Client: My target is protein-L-isoaspartate O-methyltransferase, a protein repair enzyme from Petrotoga mobilis.

Target sequence: MDFEKESRMMVEYQLKRRGISDEKVLNAFLKVKRHLFVPKDLERYAYDDCPLPIGEGQTISQPYIIGLMLQLLELRENDVVLEIGTGSGYQTALLAEIVRLVYTIERNETLAQRAKNKFEELGYKNIVLEVGDGTKGWTKEEIEFDGIIVSAAAPKVPEPLFSQLKIGGRMVIPIGSRTFQRLHKITKLEDGNMKVEYSDGCMFVPLIGEYGW

Starting minibinder, 69 residues: MDLEEIYENMQAFMHKFDGKKYVEFFQFDENGKLKKRKVIELPESDNDLSEEEWEALFEELLEEFLAEQ

Modelled complex:
């Protein structure tokens, strides 16, 4: 199996040709080896344009939807970003290749420990991971983020997450019912108000927590 | 399998390709193995669909996906 070739094909056909053009995002996809974040017996499917199971009832997301969400965030190399739902750690690693510092929250202790081990093995020094209810935001200290990404659907924007967004910061989150959501791009304006831009309809797994489901 | 369990094992994402819009549905079994996958071309619609009309369209496509076998 030639994973390097599979990675280049994924970037060309699943990302570039579907409108993902942010070079920082595309380069991150080329650097982060997706096959290292899936179960060993599923490595041959790692570069398919499909979510894959990672245990604990969770999946590693479709490459395309990750690329779209990362592009919508308008990431910059000096950003500090919060991720809700560490999962396999794949999207976390993509973020870590792009921005200065990634904070990530995982509700499931088994997945969190697995991801933490993966980050150590791969040598990432700019990821801070905590186990907890991500809908409450980062509760270990007072902090605001340049970007927030939520890879699970909520019934409405979790107020703690919006409160932790910097002025001019962006949040990408699916919002809607259990069966129909729209991807929201949220910007915190100078006056503290929320600007909402809608993207396409989608169906994500539910965001479980006090300010989610 | 009840409806809630079915939805918990599904994901769906829209994309554009060559000027057309599509939705792609993924359905997994209880062990996380891909059970069914389908790309459905969206009808050409103007941008005036209300939130309710959009939700109804998406639910119709979801029902079509689940009924196919």
């Amino acid at each position: 199996m030639d994973f390097e070739k599979e990675s280049r094909m994924m970037v060309e056909y699943q990302l570039k040709r579907r409108g993902i053009s942010d070079e920082k995002v595309l380069n991150a996809f080329l650097k982060v080896k997706r096959h290292l974040f899936v179960p060993k017996d599923l490595e041959r499917y790692a570069y398919d344009d499909c979510p894959l199971p990672i245990g604990e009832g969770q999946t590693i997301s479709q490459p395309y939807i990750i690329g779209l969400m990362l592009q919508l965030l308008e990431l910059r190399e000096n950003d500090v970003v919060l991720e809700i739902g560490t999962g396999s750690g794949y999207q976390t690693a993509l973020l870590a290749e792009i921005v200065r510092l990634v904070y990530t929250i995982e509700r499931n202790e088994t997945l969190a420990q697995r991801a933490k081990n993966k980050f150590e093995e791969l040598g990432y020094k700019n990821i801070v991971l905590e186990v907890g209810d991500g809908t409450k935001g980062w509760t270990k200290e007072e902090i605001e983020f340049d970007g927030i990404i939520v890879s699970a659907a909520a019934p409405k924007v979790p107020e703690p997450l919006f409160s932790q967004l910097k002025i001019g910061g962006r949040m990408v989150i699916p919002i809607g019912s259990r069966t129909f959501q729209r991807l929201h791009k949220i910007t915190k304006l100078e006056d503290g108000n929320m600007k909402v831009e809608y993207s396409d309809g989608c169906m994500f797994v539910p965001l479980i927590g006090e300010y989610g489901w | 399998m009840d409806l809630e369990e079915i939805y918990e094992n599904m994901q769906a994402f829209m994309h554009k390709f060559d000027g057309k819009k599509y939705v792609e549905f993924f359905q997994f079994d209880e062990n996380g193995k891909l059970k069914k996958r389908k790309v459905i071309e969206l009808p050409e619609s103007d941008n005036d669909l209300s939130e309710e009309e959009w939700e109804a369209l998406f639910e119709e496509l979801l029902e079509e996906f689940l009924a196919e076998q």

Where does it sit?

Consultant: It lies along the target's stretch from Asp200 to Pro206, between Arg178 and Phe180 on one side and Arg18, Pro51 and Tyr64 on the other. Every structure and binding outcome we discuss is computed, not measured.

Client: What about changing the binder with E4N, M14I, R37E and E51D? Glu4 and Glu51 pair with target Arg178 and Arg182, Met14 rests on target Asp200 and Gly201, and Arg37 hydrogen-bonds to target Asp49's backbone.

Consultant: The set is predicted to be harmless, without improving on the start, which stays our reference, the best design so far. Ile14 and Asp51 keep their partners. Asn4 and Glu37 lose theirs, suggesting those links are dispensable.

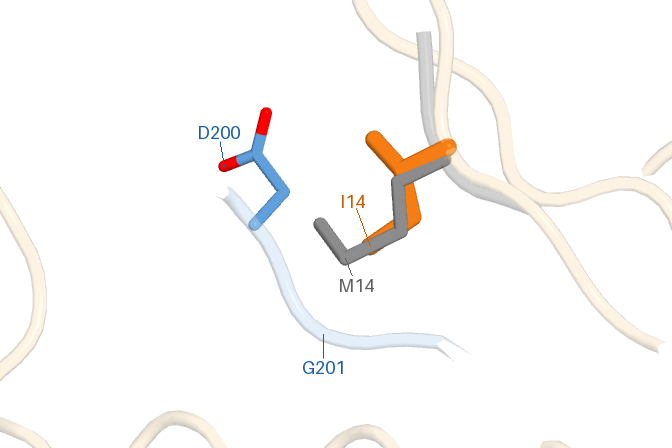
M14I beside target Asp200 and Gly201, with the old side chain gray, the new one orange and target residues blue. Only one of the repeated predictions is pictured each time, with dashes for its possible hydrogen bonds; the discussion ignores those that don't recur across predictions.

Client: And F17Y with R37E? Phe17, on the binder's first strand, grazes target Arg17.

Consultant: Predicted affinity hardly moves. Tyr17 lies more fully against that arginine, while Glu37 gives up the backbone bond. Neither change is kept.

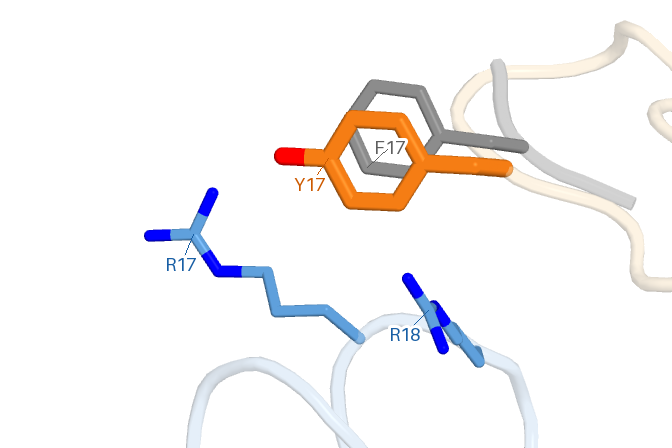
F17Y near target Arg17 and Arg18.

Client: Binder His15 packs against target Arg18 and Tyr64. What does H15F do?

Consultant: It is predicted to be tolerated, with no gain. Phenylalanine meets the same residues, so a flat ring may serve without histidine's polar atoms.

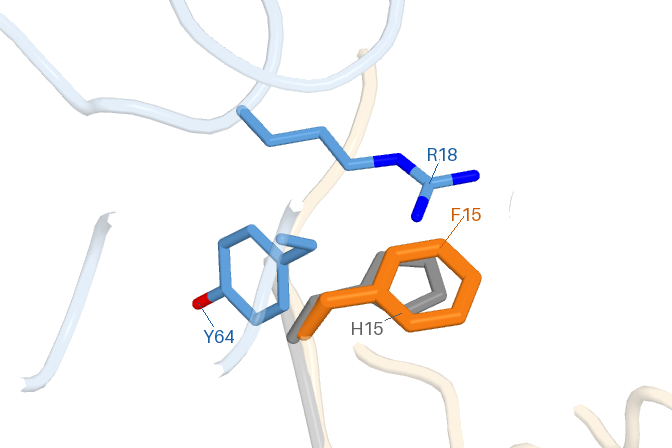
H15F with target Arg18 and Tyr64.

Client: How about E8P and F17M? Glu8, in the binder's first helix, forms a salt bridge with target Arg178, and Phe17 has its light touch on target Arg17.

Consultant: The variant ranks about level. Pro8 loses the bridge, but binder Tyr7 now leans on Arg178, perhaps compensating. Met17 only brushes target Arg17 and Arg18.

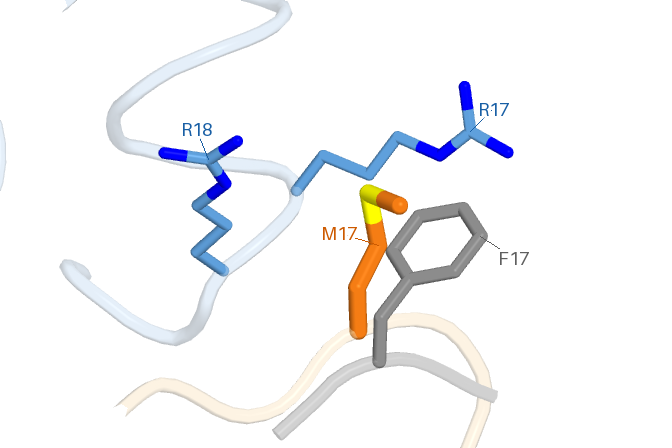
F17M near target Arg17 and Arg18.

Client: Binder Lys33 sits in a loop with no lasting target contact. What of K33Y?

Consultant: It is predicted to strengthen binding and becomes the reference. Tyr33 settles against target Leu42 and Pro53, probably covering a nonpolar patch that the flexible, charged lysine leaves unused. Binder Glu59 and Leu62 also reach target Thr179.

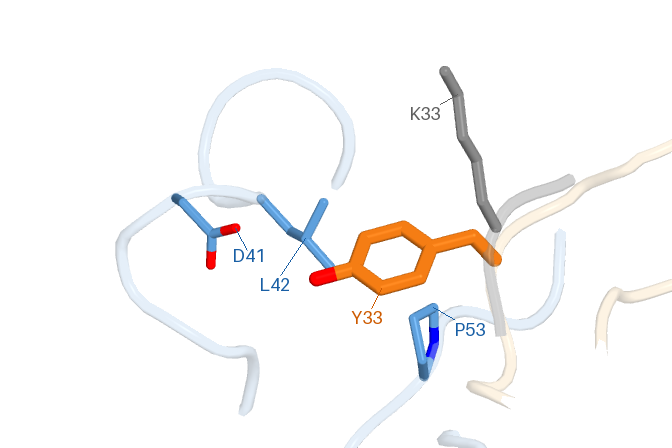
K33Y with target Asp41, Leu42 and Pro53.

Client: And E51F, replacing the binder's salt bridge to target Arg182?

Consultant: Predicted affinity is much the same, so Glu51 stays. Phe51 lies against target Phe180 and Arg182, and that packing may make up for the missing charge pair.

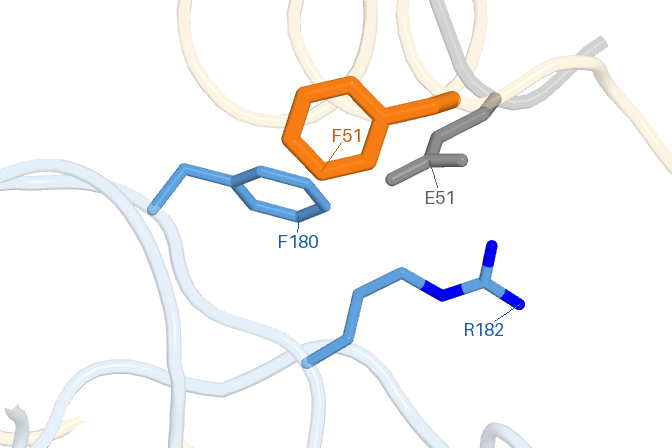
E51F with target Phe180 and Arg182.

Client: Consider E4L, Q11N, E55R and E59D. Binder Gln11 hydrogen-bonds to target Thr59 and packs on Pro51 and Val205. Glu4, Glu55 and Glu59 meet target Arg178, Phe180 and Thr179 respectively.

Consultant: Together they are predicted to be very damaging. Arg55 still contacts Phe180, but Leu4, Asn11 and Asp59 only skim the target. Asparagine may be too short to reach Thr59, though simultaneous changes prevent assigning blame.

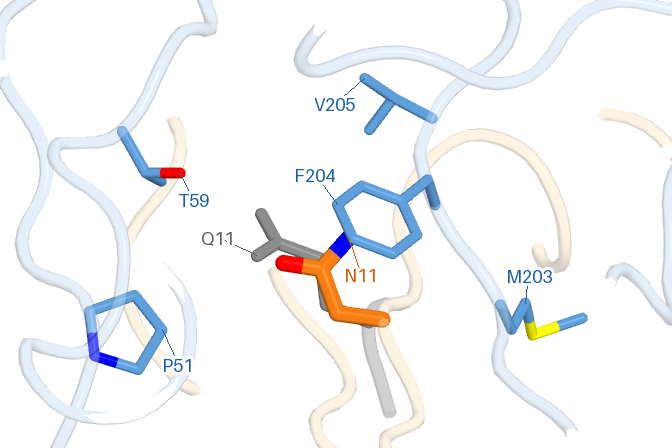
Q11N among target Pro51, Thr59, Met203, Phe204 and Val205.

Client: What about Q11I, F17P, F58W and E59Q? Binder Phe58, in the third helix, rests on target Phe180, Cys202 and Met203. Gln11, Phe17 and Glu59 contact target Thr59, Arg17 and Thr179.

Consultant: This variant ranks lower. Trp58 adds a hydrogen bond to target Thr179's backbone, and Gln59 keeps its bond. However, Ile11 cannot hydrogen-bond to Thr59, and Pro17 may distort its strand. Either could outweigh a gain.

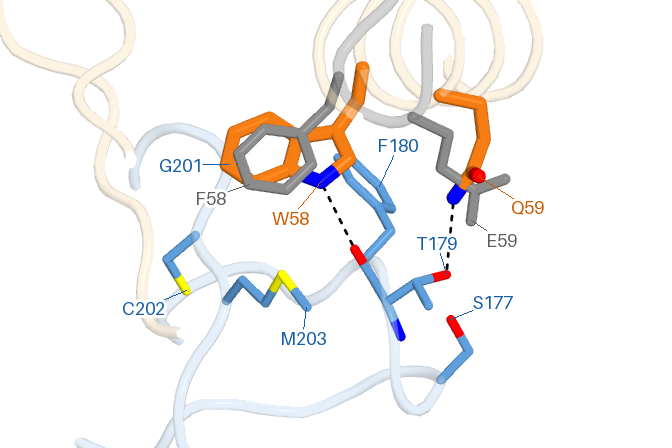
F58W and E59Q near target Thr179, Phe180, Cys202 and Met203.

Client: Suppose we take H15W and R37K, where His15 lies on target Arg18 and Tyr64, and Arg37 bonds to target Asp49's backbone?

Consultant: The pair is predicted to be harmless but brings no advantage. Both replacements preserve those contacts, again suggesting that binder position 15 accepts various rings.

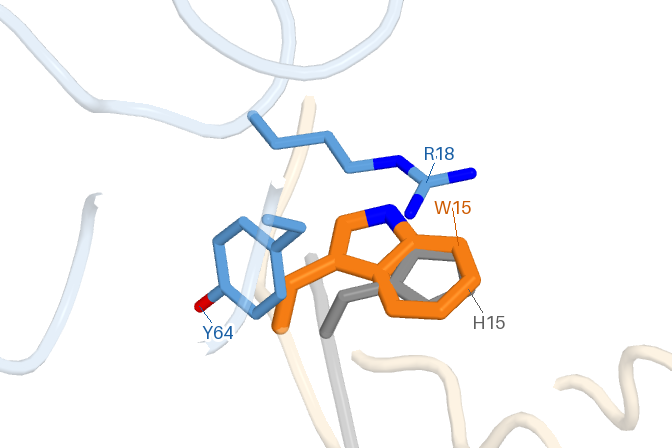
H15W with target Arg18 and Tyr64.

Client: What does Q11Y do alone, given Gln11's contacts with target Pro51, Thr59 and Val205?

Consultant: Predicted affinity decreases sharply. Tyr11 packs on target Ile65 and Phe204 instead, the Thr59 bond disappears, and binder Glu24 loses its bond to target Gln62. Every replacement of Gln11 so far loses the Thr59 bond, suggesting that glutamine's reach and amide suit this spot.

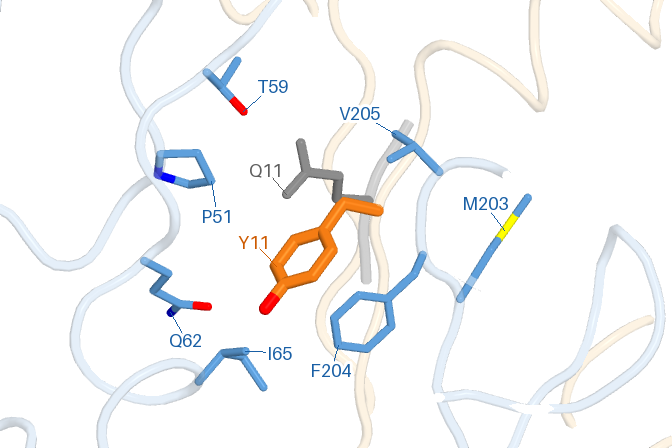
Q11Y among target Pro51, Thr59, Ile65 and Phe204.

Client: And A12L with F58W? Binder Ala12 pairs backbone to backbone with target Met203, which Phe58 also touches.

Consultant: The combination is predicted to weaken binding. Trp58 again bonds to target Thr179, and Leu12 keeps the backbone pairing. But Leu12 now packs on Met203 while binder Tyr7, Met10 and Trp58 do not, so crowding is a plausible cause.

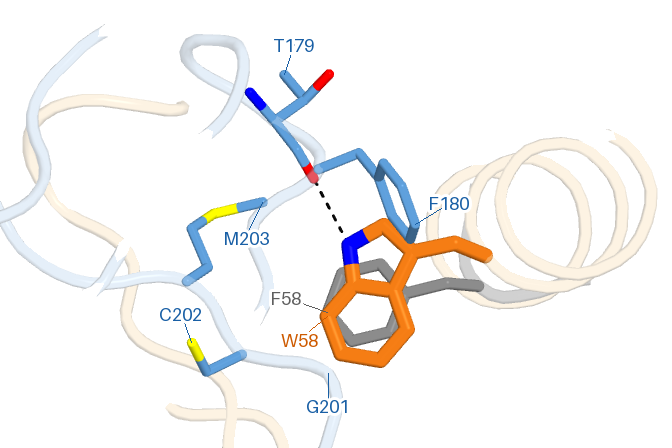
F58W with target Thr179, Phe180, Gly201, Cys202 and Met203.

Client: What about F28L with F58W? Phe28, on the binder's second strand, covers target Pro51, and Phe58 lies on target Phe180, Cys202 and Met203.

Consultant: This pair is predicted to be advantageous and becomes the reference. Leu28 has only glancing contacts. Trp58 keeps phenylalanine's partners, adds target Gly201 and bonds to Thr179's backbone, presumably through its ring NH. That is an appealing explanation, but no variant isolates it.

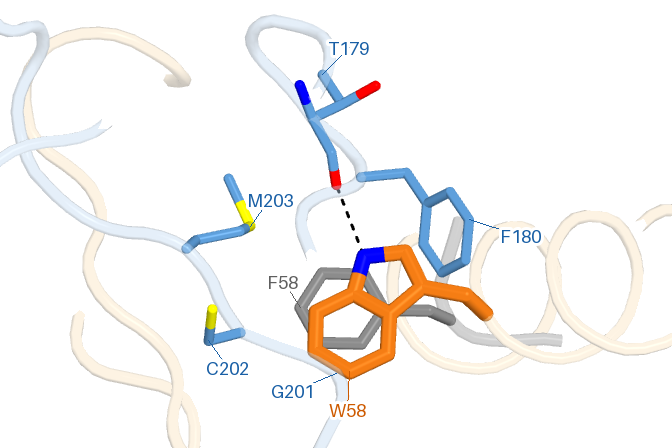
F58W against target Thr179, Phe180, Gly201, Cys202 and Met203.

Client: How do E24R and L62F fare? Binder Glu24 hydrogen-bonds to target Gln62 but sits near the like-charged Asp49. Leu62 packs on target Thr179.

Consultant: They are predicted to be harmful. Arg24 gains a salt bridge to Asp49, yet loses Gln62 and approaches target Arg18, apparently trading one repulsion for another. Phe62 loses steady contact, which may also contribute.

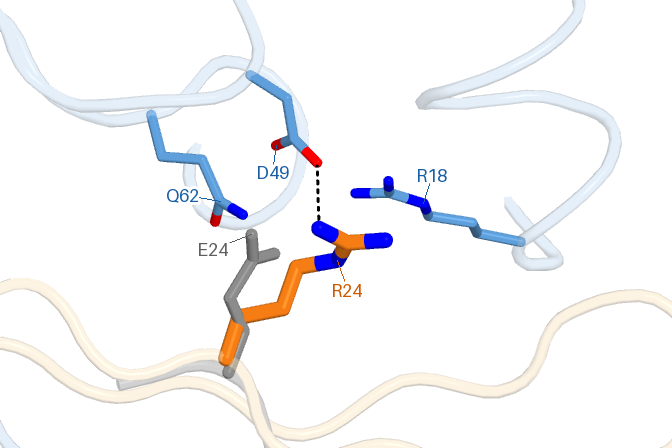
E24R among target Arg18, Asp49 and Gln62.

Client: Take Y7D, M10H, F17M and E55D. The original binder residues pack on target Thr179, Met203, Arg17 and Phe180, in that order.

Consultant: The variant ranks below the reference. Asp7 forms a salt bridge with target Arg178 while binder Glu8 loses its own. Met17 holds its contact, but His10 and Asp55 barely reach their partners. Reduced packing is a likely cost.

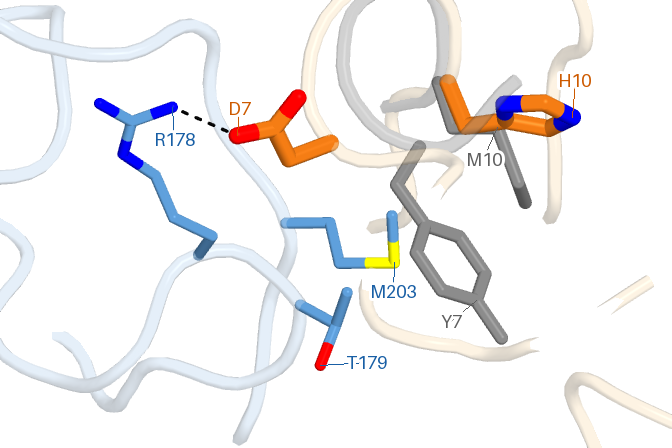
Y7D and M10H near target Arg178, Thr179 and Met203.

Client: And M10T alone, where binder Met10 meets target Met203?

Consultant: It is predicted to be tolerated, and is not carried forward. Thr10 still packs there, so a long side chain seems unnecessary.

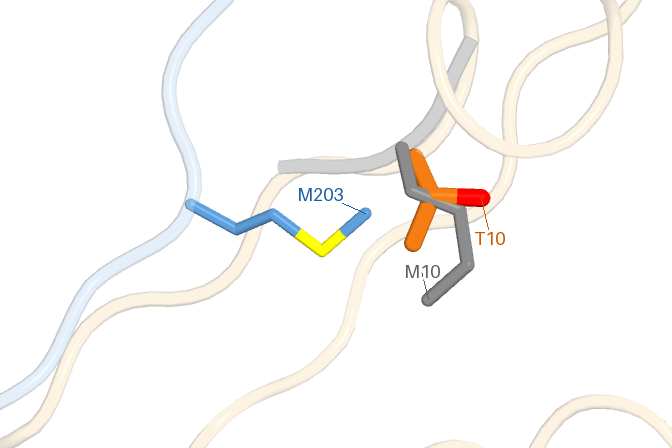
M10T beside target Met203.

Client: What about H15T, F26W, L28F and W58F? His15 contacts target Arg18 and Tyr64, and Phe26 contacts target Cys50, Pro51 and Gln62. Leu28 grazes target Pro51, and Trp58 bonds to target Thr179.

Consultant: They are predicted to weaken binding greatly. Phe28 regains packing on Pro51, but Thr15 loses Arg18, Trp26 loses Gln62, and Phe58 loses Thr179, Gly201 and Cys202. The reversions only restore an earlier reference's residues, so the changes at 15 and 26 may add to the damage.

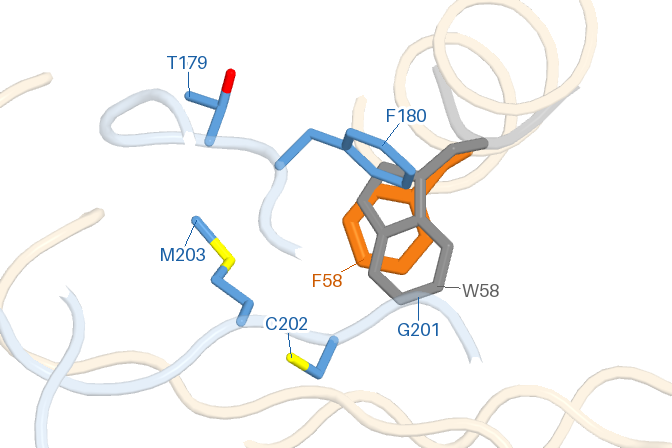
W58F with target Thr179, Phe180, Gly201, Cys202 and Met203.

Client: And F13N, K16R, F26N and R37K? Phe13 packs on target Gln62, Ile65 and Phe204, and Phe26 on target Cys50, Pro51 and Gln62. Lys16 brushes target Arg17 and Arg18, while Arg37 holds target Asp49.

Consultant: Predicted affinity increases, making this the reference. Asn13 hydrogen-bonds to Gln62 and packs on target Tyr64. Arg16 and Asn26 touch only lightly, and Lys37 keeps the backbone bond. An amide may suit polar Gln62, but the contacts do not fully explain a gain after removing these rings, and no single change can be credited.

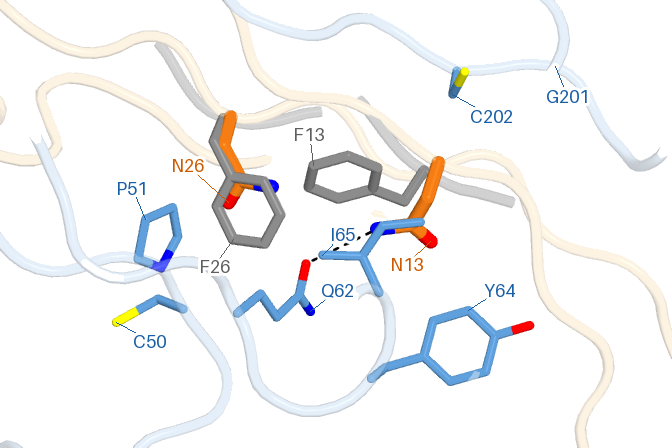
F13N and F26N near target Cys50, Pro51, Gln62, Tyr64 and Ile65.

Client: Which design is best overall?

Consultant: That last one, which ranks far higher than the start and has a confidently predicted interface. It carries F13N, K16R, F26N, F28L, K33Y, R37K and F58W.

Final sequence: MDLEEIYENMQANMHRFDGKKYVEFNQLDENGYLKKKKVIELPESDNDLSEEEWEALWEELLEEFLAEQ

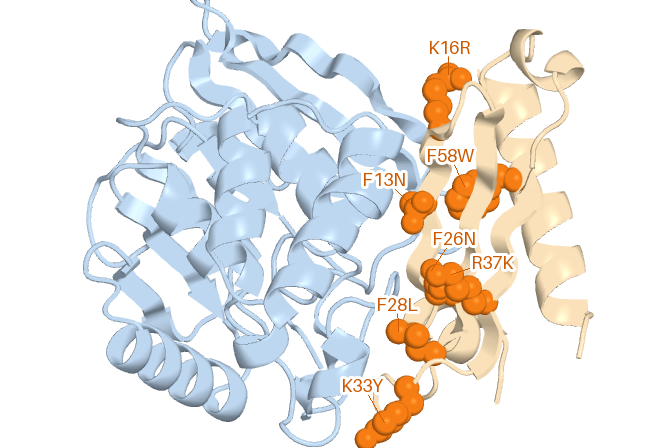
The final complex, with the target pale blue, the binder pale orange and side chains that differ from the start as orange spheres.

Client: So what does this target want from a binder?

Consultant: The predictions favor a strand whose backbone pairs with target Met203 and Gly201, with glutamine at binder position 11 reaching target Thr59, and tyrosine at 33 covering target Leu42 and Pro53. With less certainty, they favor tryptophan at 58 beside target Thr179 and Phe180, asparagine at 13 and glutamate at 24 for target Gln62, a small residue at 12 and a ring at 15. Individual salt bridges to target Arg178 and Arg182 look negotiable. The predictions argue against replacing Gln11, crowding Met203, or giving up packing and hydrogen bonds for a new charge pair.